Interviewer: The target is primosomal replication protein N from Alcaligenaceae.

Target sequence: MNHLRFQGWVVSVNPLRYSPAGVAVCEIVLQHDSTVQQASLPRQLSFEVDAIAMGDTAVLLSSLEIGQFIDIHGFIAPLRKSSSRLILHIQSFQTPNAAPNVLV

Starting nanobody: EVQLLESGGGEVQPGGSLRLSCAASGFTVSDYVMSWYRQAPGKQREWVSTILLSGLTLYAESVKGRFTISRDNAKNTLYLQMSSLRAEDTAVYYCAKFDTDDSQDRTVISSWGQGTLVTVKP

This is the structural model for those sequences.
Amino acid sequence: MNHLRFQGWVVSVNPLRYSPAGVAVCEIVLQHDSTVQQASLPRQLSFEVDAIAMGDTAVLLSSLEIGQFIDIHGFIAPLRKSSSRLILHIQSFQTPNAAPNVLV
Amino acid sequence: EVQLLESGGGEVQPGGSLRLSCAASGFTVSDYVMSWYRQAPGKQREWVSTILLSGLTLYAESVKGRFTISRDNAKNTLYLQMSSLRAEDTAVYYCAKFDTDDSQDRTVISSWGQGTLVTVKP
Repeated sequence: MNHLRFQGWVVSVNPLRYSPAGVAVCEIVLQHDSTVQQASLPRQLSFEVDAIAMGDTAVLLSSLEIGQFIDIHGFIAPLRKSSSRLILHIQSFQTPNAAPNVLV
Repeated sequence: EVQLLESGGGEVQPGGSLRLSCAASGFTVSDYVMSWYRQAPGKQREWVSTILLSGLTLYAESVKGRFTISRDNAKNTLYLQMSSLRAEDTAVYYCAKFDTDDSQDRTVISSWGQGTLVTVKP
């Protein structure tokens, strides 16, 4: 099983592009800041992660603005079989509006 | 007993400047992601700016280059320095604190201030 839930702030959005088969592709960079427990100790995390979406999700992702906070479901994998660098593959996301609906 | 108290709002002319303050109690500002939001009459509350745990700052496109978010850990206060103000900046401004919702294992806005009104005269 490879199922990831992730939250982050959008720090870049690449232009929407299309594969030769006509599939939409969008690449973004997310900043993640949180505190987690590791070995019963608090640890602050602050890092960027590259993310990609394809199809209808890519079209939606391409309209995000810098600084938007998003909640993602997806999986982690290399972009290419030969790469050891892992990126976030976005299957779905929510963009909570700026106001009270993010309180839930 | 987390509390957020905004101040510094008022009336200004177009092109003017204001500094908003958000005095925090019950927590340490630098331990949390903090944001400014605003709400114009009849509109939904919209995101303005965020300062992350790392100190990285992010801005809505409509305010980038005109607004600066910062914090003063000695005073436990979040700031929004606003300059080159425009009529469309007229709104009630709110500070917001992000925290983990343990019941859902996700980050949410856990607290809002009462707001401070900024009016940019026509």

Designer: All structures and changes in binding described here are predictions, not measurements.

Interviewer: Summarise the consequence of I109G, numbering sequentially along each chain. Binder Ile109, in CDR3, has no consistent target contact.

Designer: Reduced predicted binding, with no reliable pose. Contacts don't explain it, though glycine may loosen the loop.

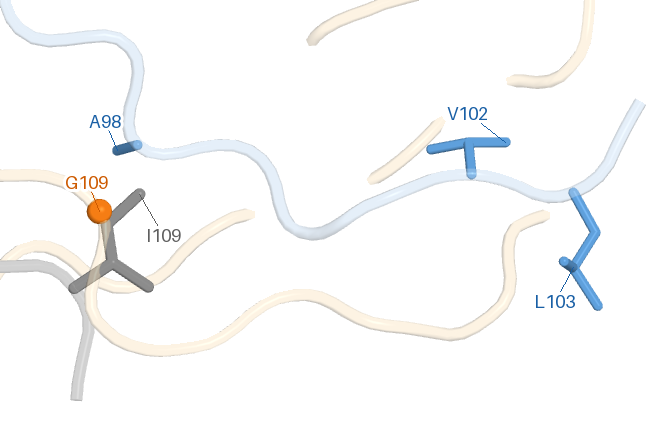
I109G is shown with target Ala98, Val102 and Leu103, with the old side chain gray, the new orange and the target's residues blue. Each close-up shows one of several predicted models, with close polar atoms joined by dashes; a bond that most other predictions lack is treated as absent in the text.

Interviewer: Does L58I hurt or help? In CDR2, Leu58 rests against target Trp9 and Gly67.

Designer: It hurts in the prediction, leaving the binder's placement uncertain. Branching nearer the backbone may spoil the fit.

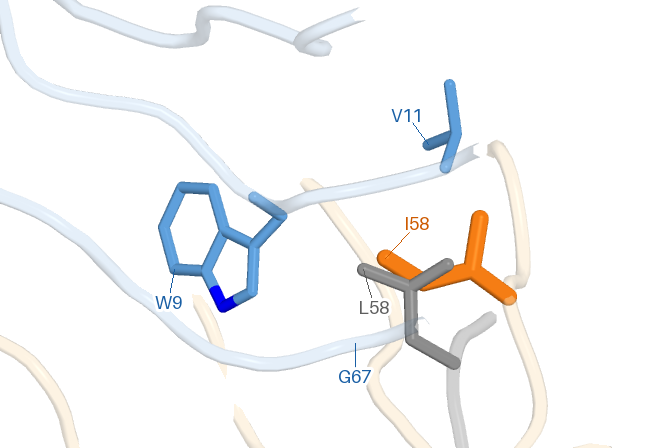
L58I is shown with target Trp9, Val11 and Gly67.

Interviewer: How does L53V look? CDR2's Leu53 touches target Asp33 and Ser34, and its backbone hydrogen-bonds to that aspartate.

Designer: Poor; modelled binding deteriorates, and no clear pose emerges. Valine may be too short to preserve the packing.

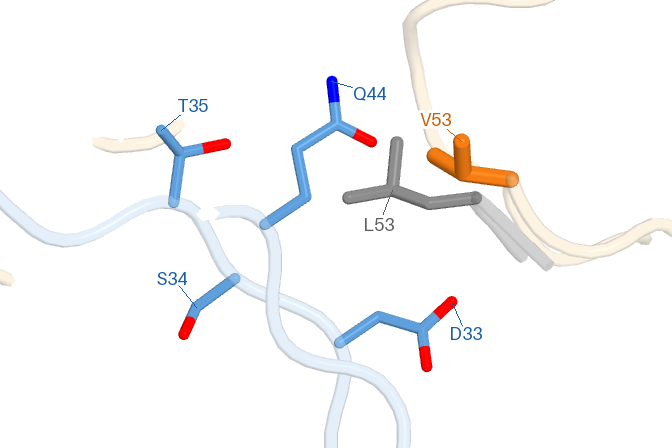
L53V is shown with target Asp33, Ser34 and Gln44.

Interviewer: What follows from R106Y? CDR3's Arg106 forms a salt bridge with target Asp71 but lies near the target's positive Arg5.

Designer: Weaker predicted binding, without a dependable pose. Losing the salt bridge may outweigh any relief from repulsion.

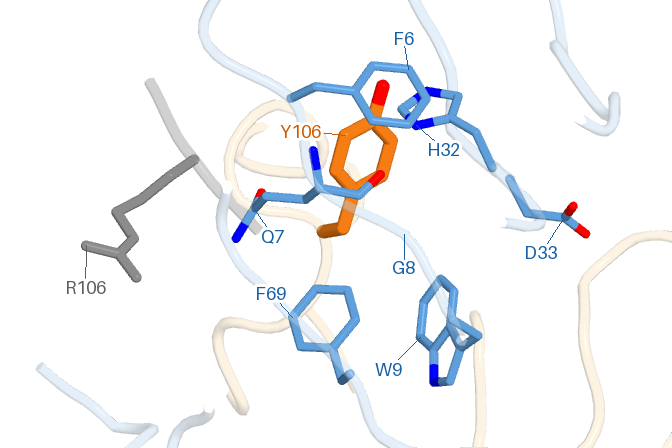
R106Y is overlaid on the earlier design's pose, with target Gln7, Trp9 and Phe69.

Interviewer: Say whether L56T hurts or helps. Leu56, in CDR2, leans on target Gln31.

Designer: It is predicted to hurt, so the starting design remains the incumbent. The pose is unresolved, but the shorter, more polar threonine may cover that glutamine poorly.

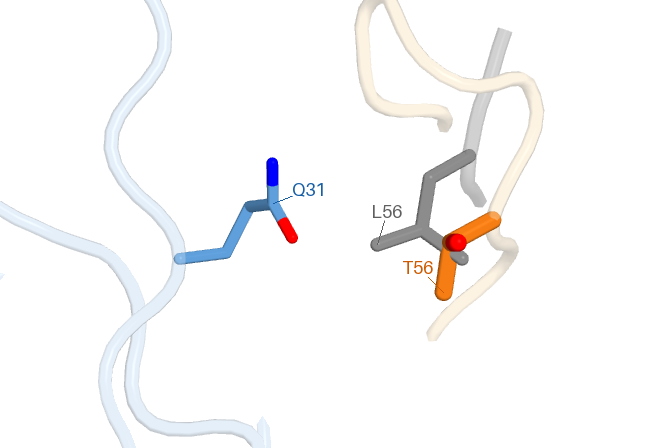
L56T is shown with target Gln31.

Interviewer: How does F98W look? CDR3's Phe98 sits against target Trp9 and Phe69.

Designer: Promising: predicted binding improves, and this variant becomes the incumbent. Tryptophan keeps both aromatic partners, probably offering them more surface. The pose shifts, and binder Thr100 and Asp102 gain backbone hydrogen bonds with target Thr35, while CDR2 loses some contact with target Asp33 and Ser34.

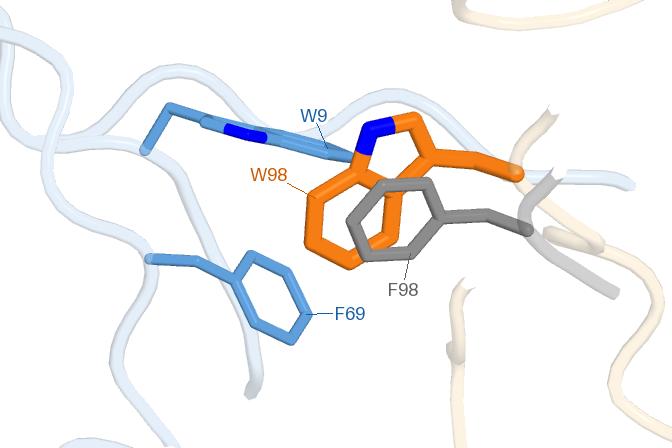
F98W is shown with target Trp9 and Phe69.

Interviewer: Summarise L53G on that background. Binder Leu53 still touches target Asp33 and bonds to it through the backbone.

Designer: Greatly reduced computed binding, with no trustworthy pose. Glycine removes the side chain and adds flexibility. Like valine, it suggests that leucine's reach matters.

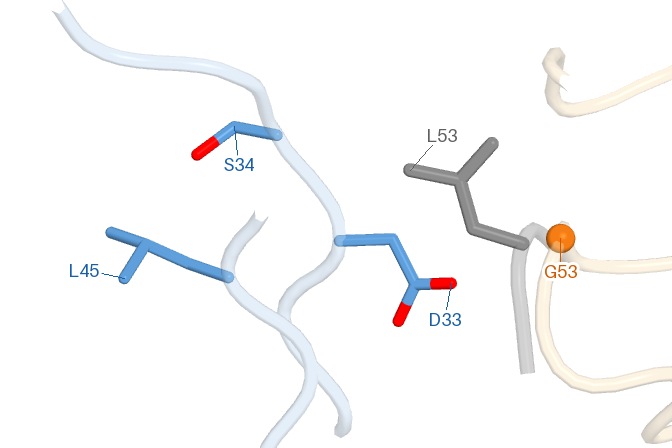
L53G is shown with target Asp33, Ser34 and Leu45.

Interviewer: Does T107I hurt or help? CDR3's Thr107 touches target Phe69 and hydrogen-bonds to target Gln7 through both backbone and side chain.

Designer: It helps predicted binding and is carried forward. Isoleucine keeps the backbone bond and fits against target Gln7, Ser34 and Phe69, so nonpolar bulk seems worth more than the hydroxyl. Elsewhere, the backbone pairings with target Thr35 give way to a bond from binder Thr100's side chain, and binder Asp105 loses a salt bridge to target Arg5.

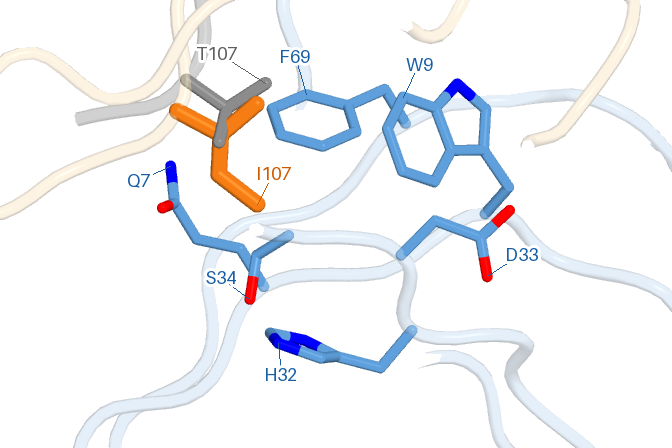
T107I is shown with target Gln7, Ser34 and Phe69.

Interviewer: How does V33F look? In CDR1, Val33 meets target Trp9 and Asp33.

Designer: Poor; expected binding declines. The ring also reaches target Phe69, but the pose shifts. Despite some new contacts, binder Leu53 loses its packing against target Asp33, and binder Thr100 its bond to target Thr35. The bulk may displace its neighbours.

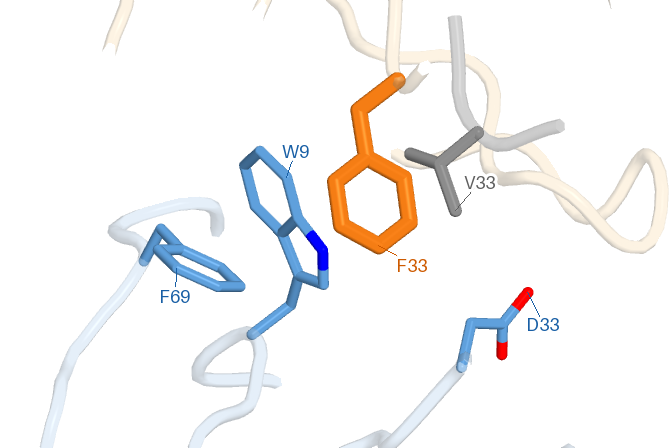
V33F is shown with target Trp9, Asp33 and Phe69.

Interviewer: What is the consequence of L52F? CDR2's Leu52 lies against target Trp9 and Gln31.

Designer: Greatly enhanced predicted binding, so it joins F98W and T107I in the incumbent. Phenylalanine keeps both partners and adds target Asp33, plausibly because a flat ring covers these strands better. The pose shifts: binder Asp31 bonds to target Gln44, and framework Tyr37 and Arg45 meet target Ala99. Binder Leu58 leaves target Trp9 and Gly67, and the bond to target Thr35 goes.

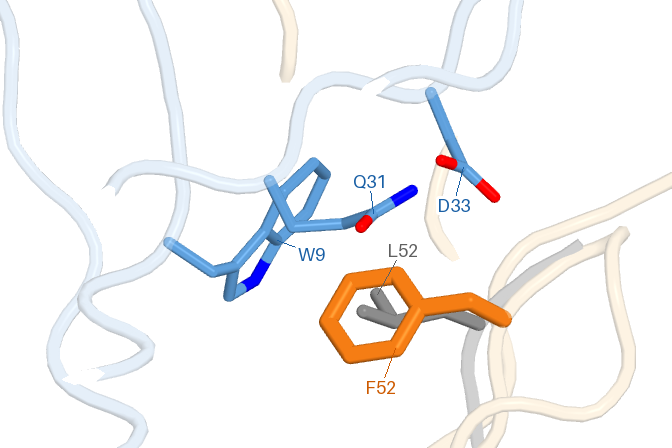
L52F is shown with target Trp9, Gln31 and Asp33.

Interviewer: Does F52R hurt or help, replacing that ring over target Trp9, Gln31 and Asp33?

Designer: It hurts badly in the prediction, and no convincing pose remains. Despite the nearby aspartate, a flexible, charged side chain apparently cannot substitute for nonpolar packing.

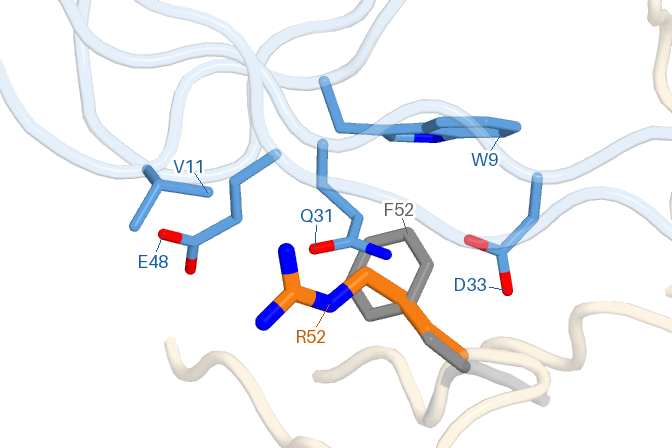
F52R is overlaid on the earlier design's pose, with target Trp9, Gln31, Asp33 and Glu48.

Interviewer: How does I107Y look? Binder Ile107 now contacts target Gln7, Trp9 and Phe69, with its backbone bond intact.

Designer: Very poor; modelled binding deteriorates sharply. Tyrosine keeps that bond and both aromatic partners, reaches target Ser34, and bonds to target Asp33's backbone. Packing against target Gln7 goes, as does binder Arg45's contact with target Ala99. The ring may be too bulky, but the contacts don't explain so large a drop.

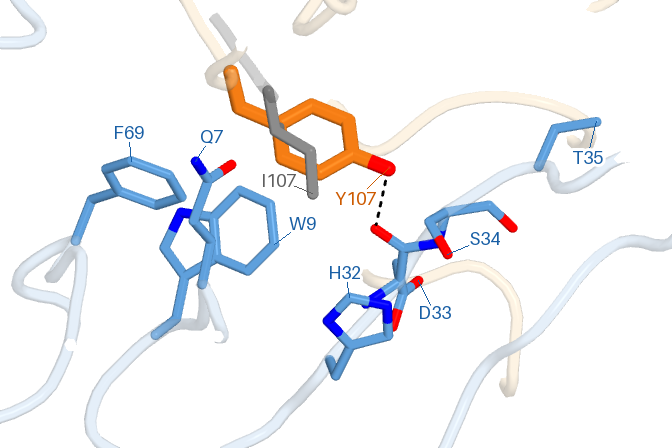
I107Y is shown with target Gln7, Trp9, Asp33, Ser34 and Phe69.

Interviewer: Summarise Y59Q. CDR2's Tyr59 only grazes target Ile66.

Designer: Essentially unaltered predicted binding, so the incumbent stays. Glutamine finds no lasting contact, suggesting this position contributes little.

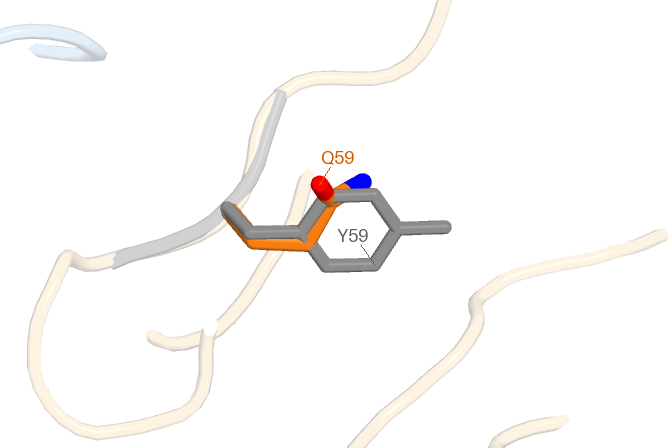
Y59Q is shown with no target residue near enough to draw.

Interviewer: Does R106H hurt or help? Binder Arg106 now just brushes target Gln7.

Designer: Neither, by the prediction, and it isn't kept. Histidine skims target Arg5, Gln7 and Asp71, while binder Arg45 and Trp112 reach target Pro100. Unlike with R106Y, there is no salt bridge to lose, which may explain the tolerance.

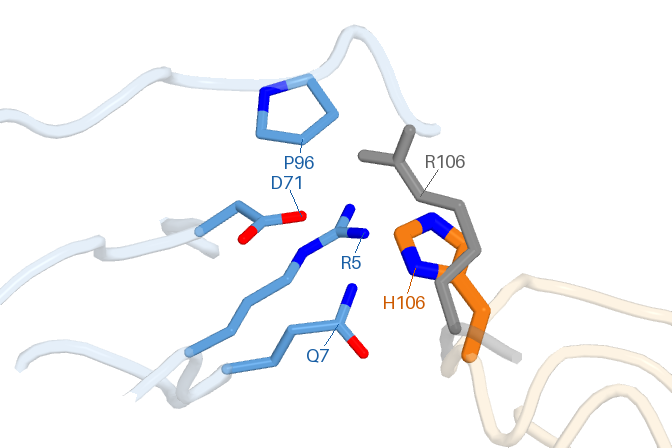
R106H is shown with target Arg5, Gln7 and Asp71.

Interviewer: How does D105E look? CDR3's Asp105 currently has no stable target partner.

Designer: Unremarkable, with computed binding about unchanged, so aspartate stays. Glutamate just reaches target Gln7, and binder Trp112 meets target Pro100. The replacement probably leaves the same charge largely in solvent.

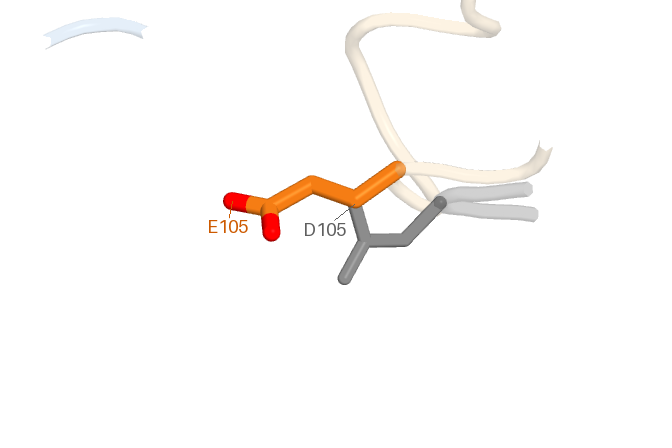
D105E is shown with no target residue near enough to draw.

Interviewer: What follows from I107M? Binder Ile107 has its backbone bond to target Gln7 and nestles against target Gln7, Trp9 and Phe69.

Designer: Much the same predicted binding, and isoleucine is retained. Methionine keeps the aromatic contacts but loses target Gln7, and binder Arg45 leaves target Ala99. Possibly in compensation, binder Ser54 bonds to target Ser46, and binder Asp105 pairs with target Arg5. A flexible nonpolar chain may fit where tyrosine struggles.

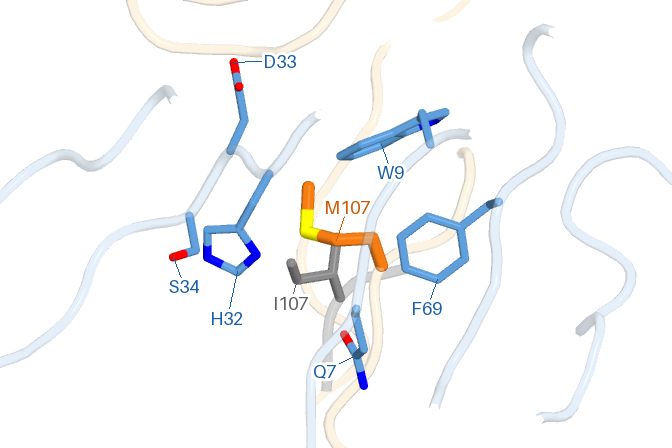
I107M is shown with target Gln7, Trp9 and Phe69.

Interviewer: Say whether L58V hurts or helps. Binder Leu58 now rests on target Val11 and Ile66.

Designer: It hurts modelled binding. Valine holds only target Ile66, and binder Leu56 loses target Gln31, although binder Arg106 meets target Arg5. Together with L58I, this suggests that leucine's shape matters beyond its hydrophobicity.

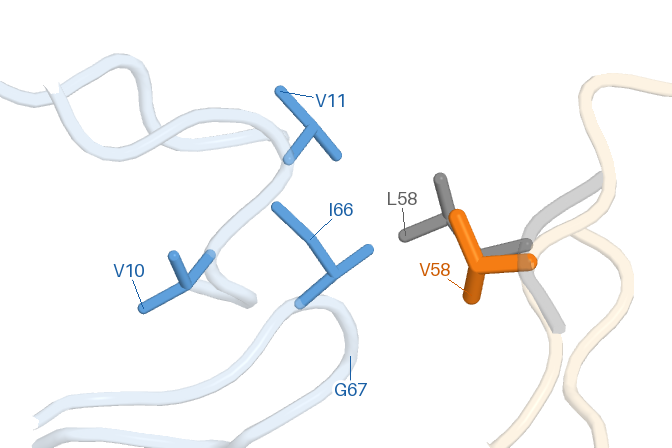
L58V is shown with target Val11, Ile66 and Gly67.

Interviewer: How does D31S look? CDR1's Asp31 hydrogen-bonds to target Gln44.

Designer: Unremarkable; predicted binding holds about level, and the incumbent stands. Serine bonds to the same glutamine through its backbone, so the carboxylate seems dispensable.

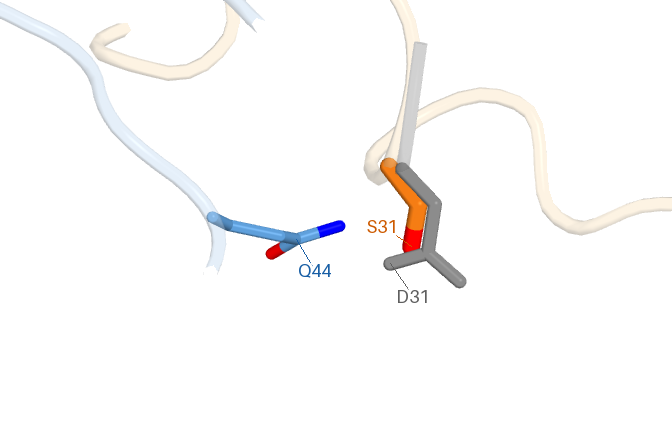
D31S is shown with target Gln44.

Interviewer: Which variant is best overall?

Designer: The one combining L52F, F98W and T107I. It is predicted to bind far better than the start, with a confidently modelled interface.

Its sequence: EVQLLESGGGEVQPGGSLRLSCAASGFTVSDYVMSWYRQAPGKQREWVSTIFLSGLTLYAESVKGRFTISRDNAKNTLYLQMSSLRAEDTAVYYCAKWDTDDSQDRIVISSWGQGTLVTVKP

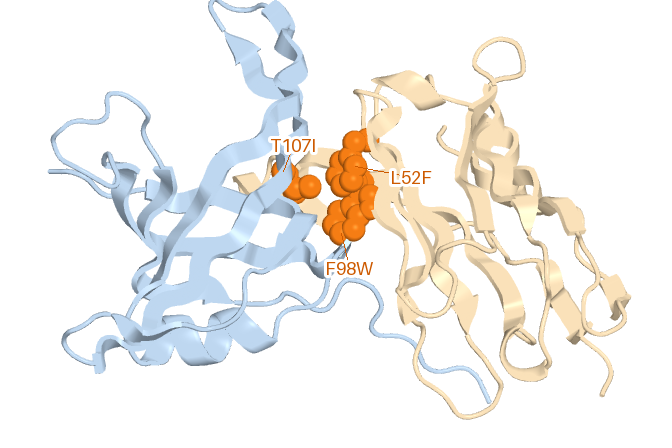
The whole complex shows the target in pale blue and the binder in pale orange, with L52F, F98W and T107I as orange spheres.

Interviewer: What does this target want from a binder?

Designer: The predictions favor well-fitted nonpolar cover over the target's strands around Trp9 and Phe69. On the binder, that means phenylalanine at 52, tryptophan at 98, a compact valine at 33, and isoleucine or methionine at 107. Binder leucines at 53, 56 and 58 extend the cover to target Asp33, Gln31, Val11 and Ile66. Backbone hydrogen bonds to target Gln7 and Asp33 accompany this packing, while framework Trp47 meets target Ile66 and Gly67, and framework Tyr37, Arg45 and Trp112 gather at target Ala99.

The predictions disfavor arginine at binder position 52, phenylalanine at 33, tyrosine at 107, glycine at 53 or 109, and shorter or beta-branched substitutes for those leucines. Binder positions 31, 59 and 105 tolerate the replacements tried, while 106 calls for care when it holds a salt bridge. Larger rings appear to pay only where they fit, and extra contacts alone do not ensure better predicted binding.